Engineer: The target is a DNA-packaging protein from Lactobacillaceae: MTDLLNEEQFATLKNYCKIDQSFDDDVLKQLVDSGSMEIARAIDTDLTPAELIKDSRFFVALMKYVEEDYYYRGTGSEVMRFPLQNTTVVNVINQLRTELGSDEQ

The starting nanobody, numbered sequentially along its chain, is: QVQLVESGGALVQPGGSLRLSCAASGFISSKAALRWYRQAPGKEREWVAGMLLALRTISYEDSVKGRFTISRDDARNTVYLQMNSLKPEDTAVYYCNVKQGQHYWGQGTQVTVSS

Backbone model:
């Protein structure tokens, strides 16, 4: 099992999410793993989260994504919350796609 | 177009070191991704290390962190992989890859770690 986030980054994520307990750590790690892969693939299908995690914009987008999944799980997720498609996550994806030339063939 | 030629693969004992080279001929974009992959017999090719030029970031697969170092010599248009503390599980064909629009691959160089 490979942890994407080191201990400092994981602590930063928990602070970002306002979590001061550890009983959800396994859930958070799973949300990190799934969220980081979704964001990385949206940037470029050949990229891994490990290649992107040192970029601070990617990490902020990941924290935002994980926070949303953590707090809105089970809160009527069938209702469209994606009218906010110009979120920080989407903006970061678009910036990184441009910088990495992901649309160039 | 870019052509890539790897070299430096050899048979070494566990704990040994090797330096792989990937000589590029042709233009490498400032937005390119420079990567090393490896493929062990009967396994899928796996990413080992990468350098994203646009972001100026270097990253490694966990099993090689602290042992392998990717670097670049711009003057010689060459990418290196310094491999230290080699283990039998590092045995594989190592491939250099450049992604700029499309992927460019070298032929691979064999690294064998055996006592």
């Amino acid at each position: 099992m490979t942890d994407l986030l080191n201990e400092e980054q994981f602590a930063t994520l928990k602070n970002y999410c306002k979590i001061d307990q550890s009983f959800d750590d396994d859930v958070l790690k799973q949300l990190v793993d799934s969220g980081s892969m979704e964001i990385a693939r949206a940037i470029d299908t050949d990229l891994t989260p490990a290649e992107l995690i040192k970029d601070s914009r990617f990490f902020v987008a990941l924290m935002k994504y994980v926070e949303e999944d953590y707090y809105y799980r089970g809160t009527g997720s069938e209702v469209m919350r994606f009218p906010l498609q110009n979120t920080t996550v989407v903006n970061v994806i678009n910036q990184l796609r441009t910088e990495l030339g992901s649309d160039e063939q | 177009q870019v052509q890539l030629v790897e070299s430096g693969g050899a048979l070494v004992q566990p704990g040994g070191s090797l330096r792989l080279s990937c000589a590029a001929s042709g233009f490498i974009s400032s937005k390119a991704a420079l990567r090393w992959y490896r493929q062990a017999p009967g396994k899928e090719r796996e990413w080992v290390a990468g350098m994203l030029l646009a972001l100026r970031t270097i990253s490694y697969e966990d099993s090689v962190k602290g042992r392998f170092t990717i670097s670049r010599d711009d003057a010689r248009n060459t990418v290196y992989l310094q491999m230290n503390s080699l283990k039998p599980e590092d045995t594989a064909v190592y491939y250099c890859n450049v992604k700029q629009g499309q992927h460019y691959w070298g032929q691979g160089t064999q690294v064998t770690v055996s006592s």

Analyst: All structures here, and all verdicts on whether an edit strengthens, weakens or maintains binding, are computed rather than measured.

Engineer: The first step is I58L in the binder's CDR2, where Ile58 makes a backbone hydrogen bond to target Lys54. What happens?

Analyst: The edit is favored by the calculation and becomes part of the parent. Leu58 keeps the same backbone bond, so the contacts don't explain the gain.

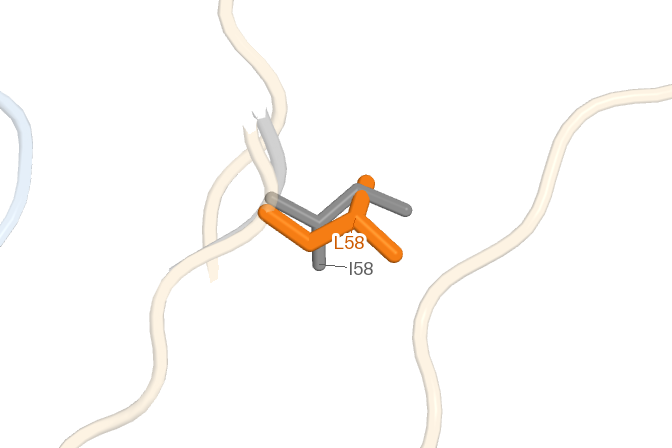
I58L is shown with the old side chain gray and the new one orange; target residues, blue in the close-ups, are too distant to appear here. The close-ups each come from a single predicted structure, whose polar contacts are dashed; the text goes by what most predictions agree on, which may be fewer bonds.

Engineer: Binder Leu55, in CDR2, rests against target Asp55, Leu96 and Leu100. What does L55E do?

Analyst: It is predicted to destabilize the complex greatly, so Leu55 stays. No reliable binding geometry emerges, probably because a carboxylate is costly to bury against two leucines.

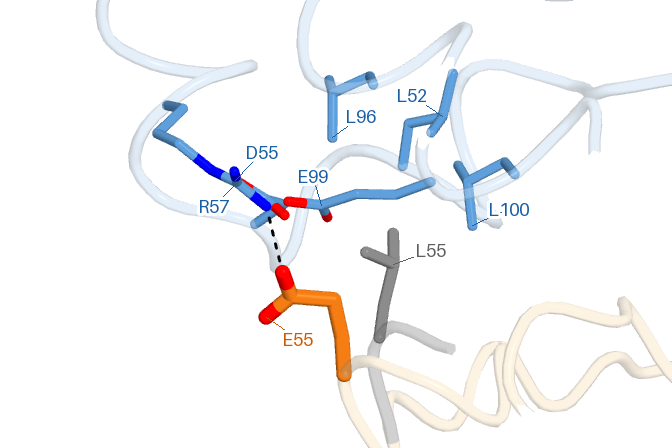
L55E is shown with target Asp55, Leu96 and Leu100.

Engineer: In CDR1, Arg35 forms a salt bridge with target Glu51 and a hydrogen bond to the backbone of target Asp46. How does R35Y fare?

Analyst: The modelled interface deteriorates sharply, and the parent stands. Tyr35 touches and hydrogen-bonds to Glu51, binder Trp47 loses its packing there, and binder Lys99 gains a salt bridge to target Asp44. That apparently cannot make up for losing arginine between two acidic residues.

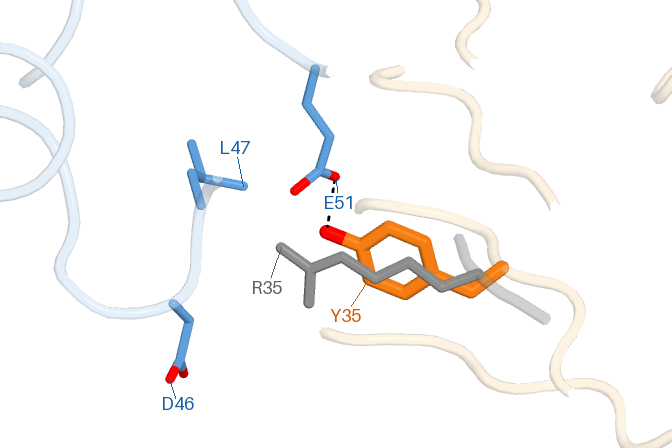
R35Y is shown with target Asp46, Leu47 and Glu51.

Engineer: What about L52Y? The binder's Leu52, in CDR2, lies against target Leu47 and Glu51.

Analyst: The calculation strongly disfavors it, and it is dropped. The binder cannot be placed with confidence; the ring may be too bulky for this spot.

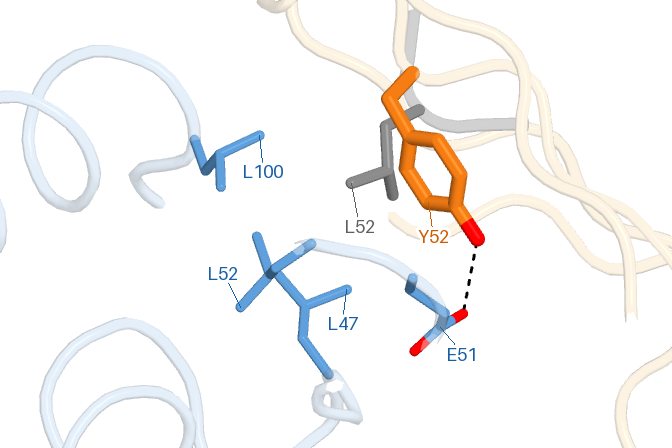
L52Y appears beside target Leu47, Glu51, Leu52 and Leu100.

Engineer: Ser59 in CDR2 also touches target Glu51. What comes of S59R?

Analyst: A large destabilization is predicted, so serine remains. There is no dependable model of the contacts, but crowding may outweigh any attraction between arginine and the glutamate.

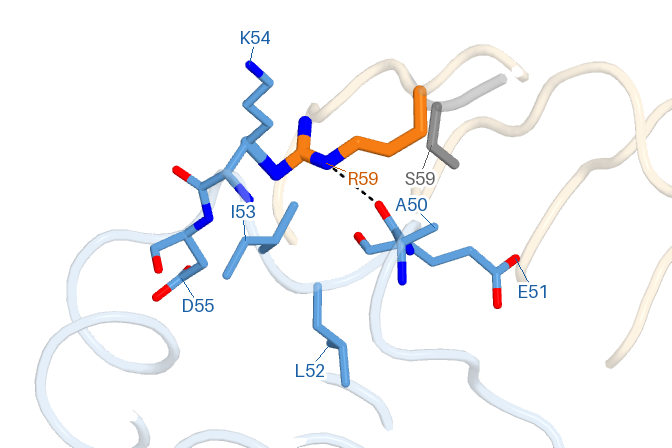
S59R is shown along the target stretch from Ala50 to Asp55.

Engineer: Lys31 in CDR1 reaches several target residues, hydrogen-bonding to the Thr98 backbone, lying along Glu99 and Leu100, and pairing with Glu104. What does K31T do?

Analyst: It is heavily disfavored by the calculation, and lysine is kept. The binding arrangement becomes uncertain. Short, neutral threonine presumably supplies neither the reach nor the charge for those contacts.

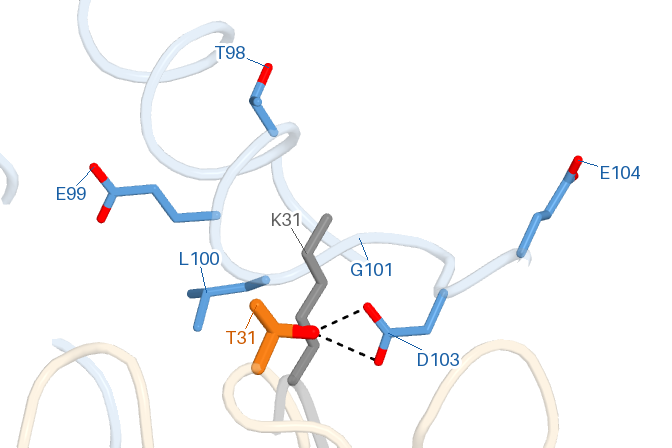
K31T appears with target Thr98, Glu99, Leu100 and Glu104.

Engineer: Ala54 in CDR2 only grazes target Glu99 and Leu100. How does A54I turn out?

Analyst: The modelled interface deteriorates badly, leaving the parent unchanged. No trustworthy placement results, perhaps because a branched side chain needs more room than this position offers.

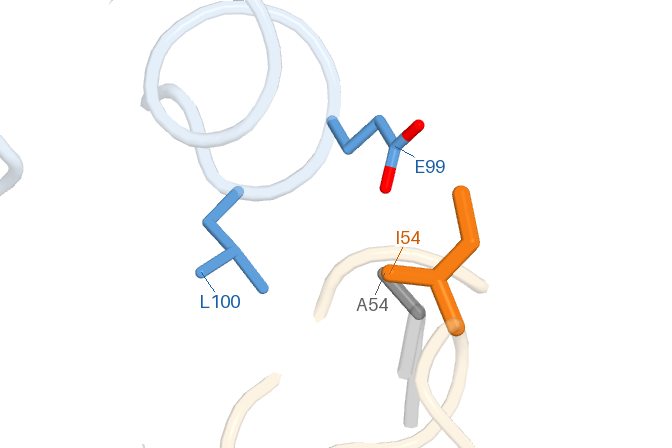
A54I is shown next to target Glu99 and Leu100.

Engineer: And L55D, replacing the binder leucine that meets target Asp55, Leu96 and Leu100?

Analyst: The calculation disfavors it by a wide margin, so it is set aside. As with glutamate, the complex is poorly defined. Both acids likely sacrifice hydrophobic contact and may repel target Asp55.

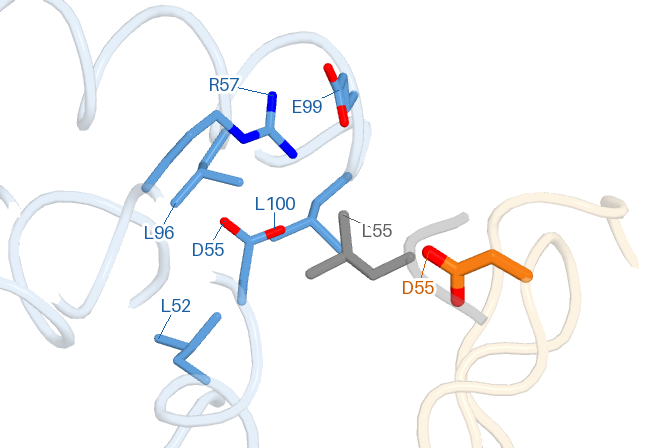
L55D, laid onto the parent's pose, is shown with target Asp55, Leu96 and Leu100.

Engineer: L52V shortens the binder side chain that touches target Leu47 and Glu51. What is the result?

Analyst: It is predicted to destabilize the complex severely, and leucine stays. No clear binding mode emerges. Valine may fall short of the surface that leucine reaches.

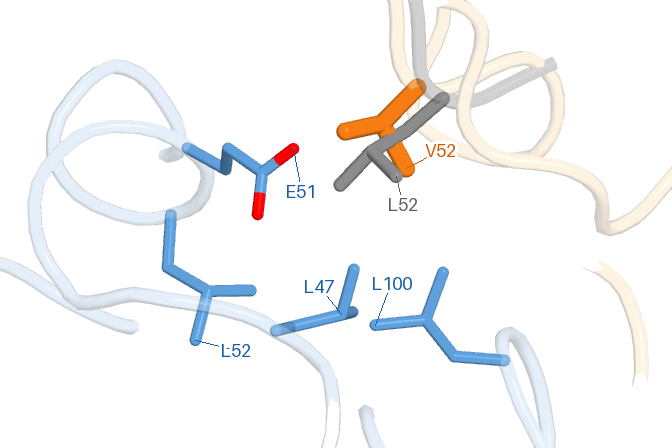
L52V is shown with target Leu47, Glu51, Leu52 and Leu100.

Engineer: K31R changes the binder lysine that bonds to the target's Thr98 backbone and Glu104. How does it compare with the parent?

Analyst: It is strongly disfavored by the calculation and is not kept. Arg31 retains the Glu104 salt bridge and touches target Glu99, Leu100 and Gly101, but the Thr98 hydrogen bond disappears. Lysine's geometry seems to matter along with its charge.

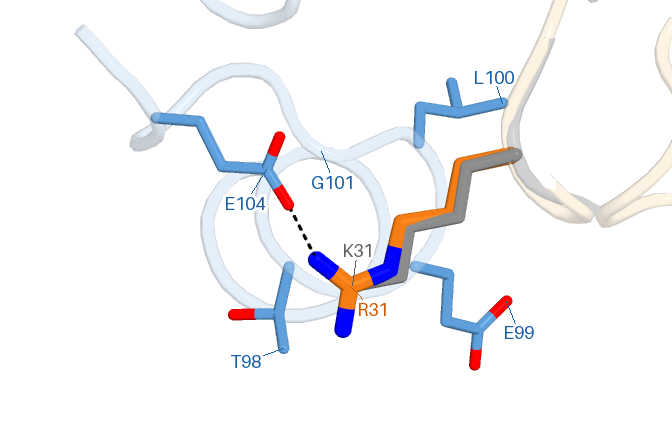
K31R appears with target Thr98 through Gly101 and Glu104.

Engineer: What happens with L52F, at the binder leucine facing target Leu47 and Glu51?

Analyst: The modelled interface deteriorates greatly, so the parent holds. The new contacts are uncertain. With tyrosine, valine and phenylalanine all disfavored, the site appears to select leucine's shape beyond simple hydrophobicity.

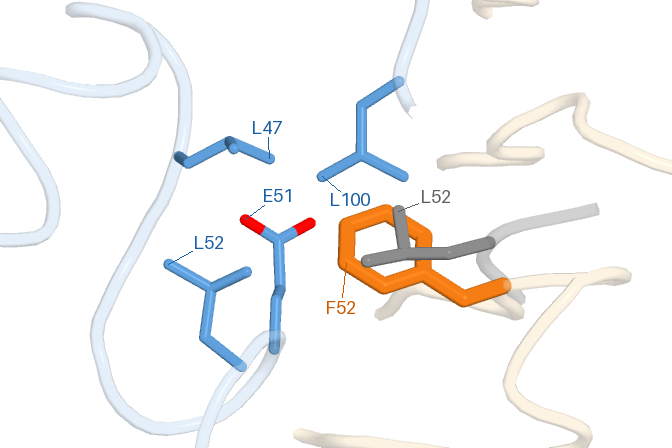
L52F is shown beside target Leu47, Glu51, Leu52 and Leu100.

Engineer: In CDR3, Lys99 leans on target Asp46. What does K99T do?

Analyst: The predicted complex is much less stable, and lysine remains. Thr99 still touches Asp46, but binder Lys31 loses its salt bridge to target Glu104, and binder Trp47 its packing on target Glu51. Removing a positive charge beside this acidic loop may shift how the whole binder sits.

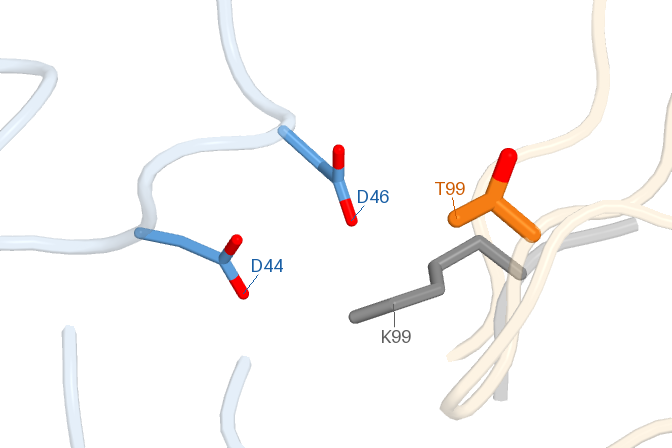
K99T is shown with target Asp44 and Asp46.

Engineer: How about S59L, at the binder serine touching target Glu51?

Analyst: The calculation weighs heavily against it, so serine stays. No convincing pose results. Leucine and arginine differ in chemistry but are both larger than serine, which suggests limited space.

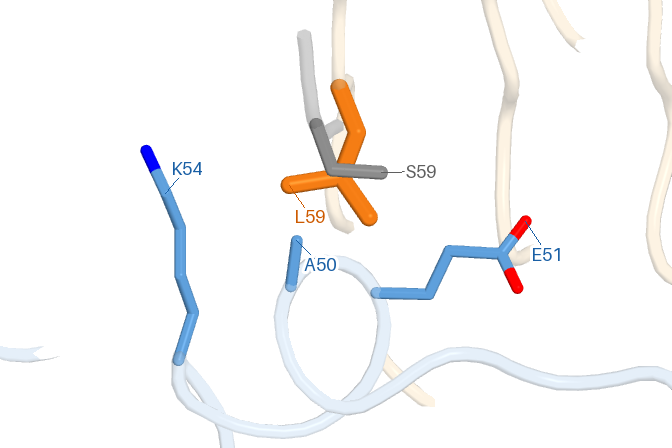
S59L appears near target Ala50, Glu51 and Lys54.

Engineer: R35K replaces the binder arginine linking target Glu51 and the Asp46 backbone. What follows?

Analyst: It is predicted to be highly destabilizing and is discarded. The binder's position becomes unclear. Lysine keeps the charge but probably cannot span both partners as arginine's broad guanidinium group does.

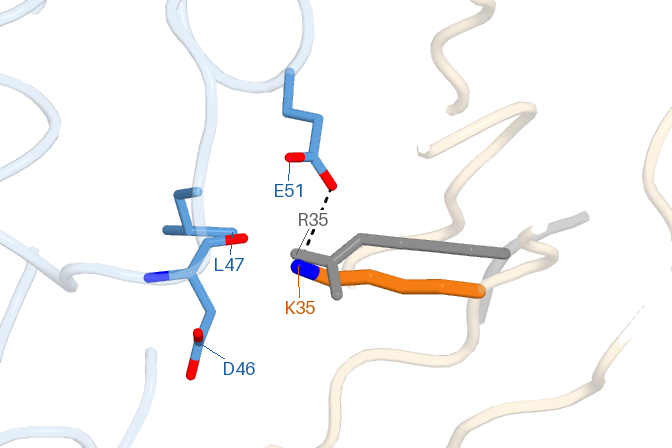
R35K is shown with target Asp46, Leu47 and Glu51.

Engineer: And R35I, at that same link to target Asp46 and Glu51?

Analyst: The modelled interface deteriorates steeply, and arginine is retained. There is no reliable structure to inspect, but isoleucine's side chain offers neither charge nor hydrogen bonds, a likely cause.

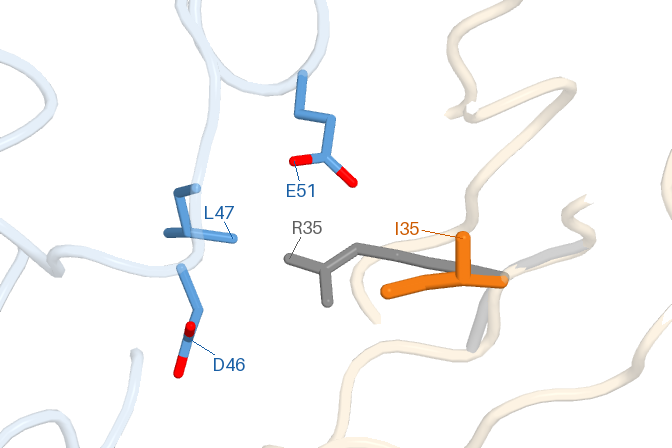
R35I, overlaid on the parent's pose, appears with target Asp46, Leu47 and Glu51.

Engineer: Ala33 in CDR1 has no consistent contact with the target. What does A33Y do?

Analyst: The modelled interface improves, and this variant becomes the parent. Tyr33 hydrogen-bonds to target Asp44 and nestles against it and target Leu47 and Leu100, while binder Lys31 loses contact with target Glu99. The ring plausibly fills unused space by the leucines while adding a polar anchor.

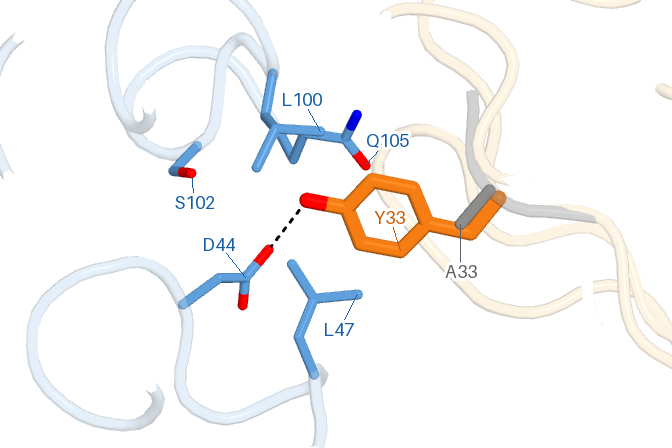
A33Y is shown with target Asp44, Leu47 and Leu100.

Engineer: Which design comes out best overall?

Analyst: The one carrying I58L+A33Y, which the calculation favors over the start by a large margin, with a confidently predicted interface: QVQLVESGGALVQPGGSLRLSCAASGFISSKAYLRWYRQAPGKEREWVAGMLLALRTLSYEDSVKGRFTISRDDARNTVYLQMNSLKPEDTAVYYCNVKQGQHYWGQGTQVTVSS

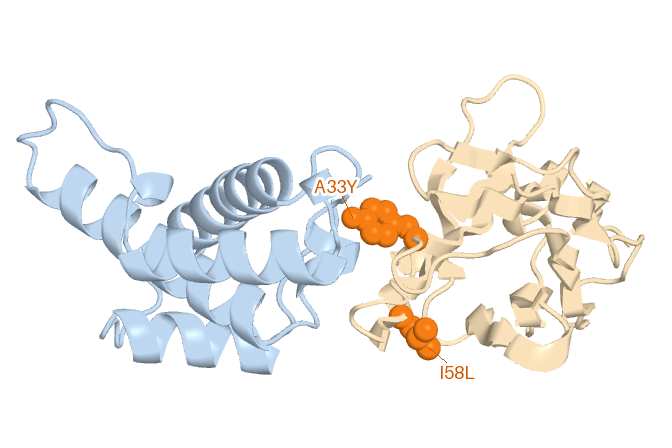
The final complex is shown with the target pale blue, the binder pale orange and the side chains changed by I58L+A33Y as orange spheres.

Engineer: What does this target want from a binder?

Analyst: The predictions favor precisely placed positive charges around a hydrophobic patch. Binder Arg35 pairs with target Asp46 and Glu51, binder Lys99 with Asp46, and binder Lys31 with target Glu104 while also bonding to the Thr98 backbone. The patch, formed by target Leu47, Leu96 and Leu100, is best covered by leucines at binder positions 52 and 55 and a tyrosine at 33 that also bonds to target Asp44. Binder Trp47 and His103 add contacts, though neither is tested by an edit.

The predictions also favor leucine at binder position 58 and small residues at 54 and 59. They argue against acids at 55, aromatic rings or valine at 52, and removing the charges at 31, 35 or 99. Even exchanging lysine and arginine at 31 or 35 is expected to weaken binding greatly.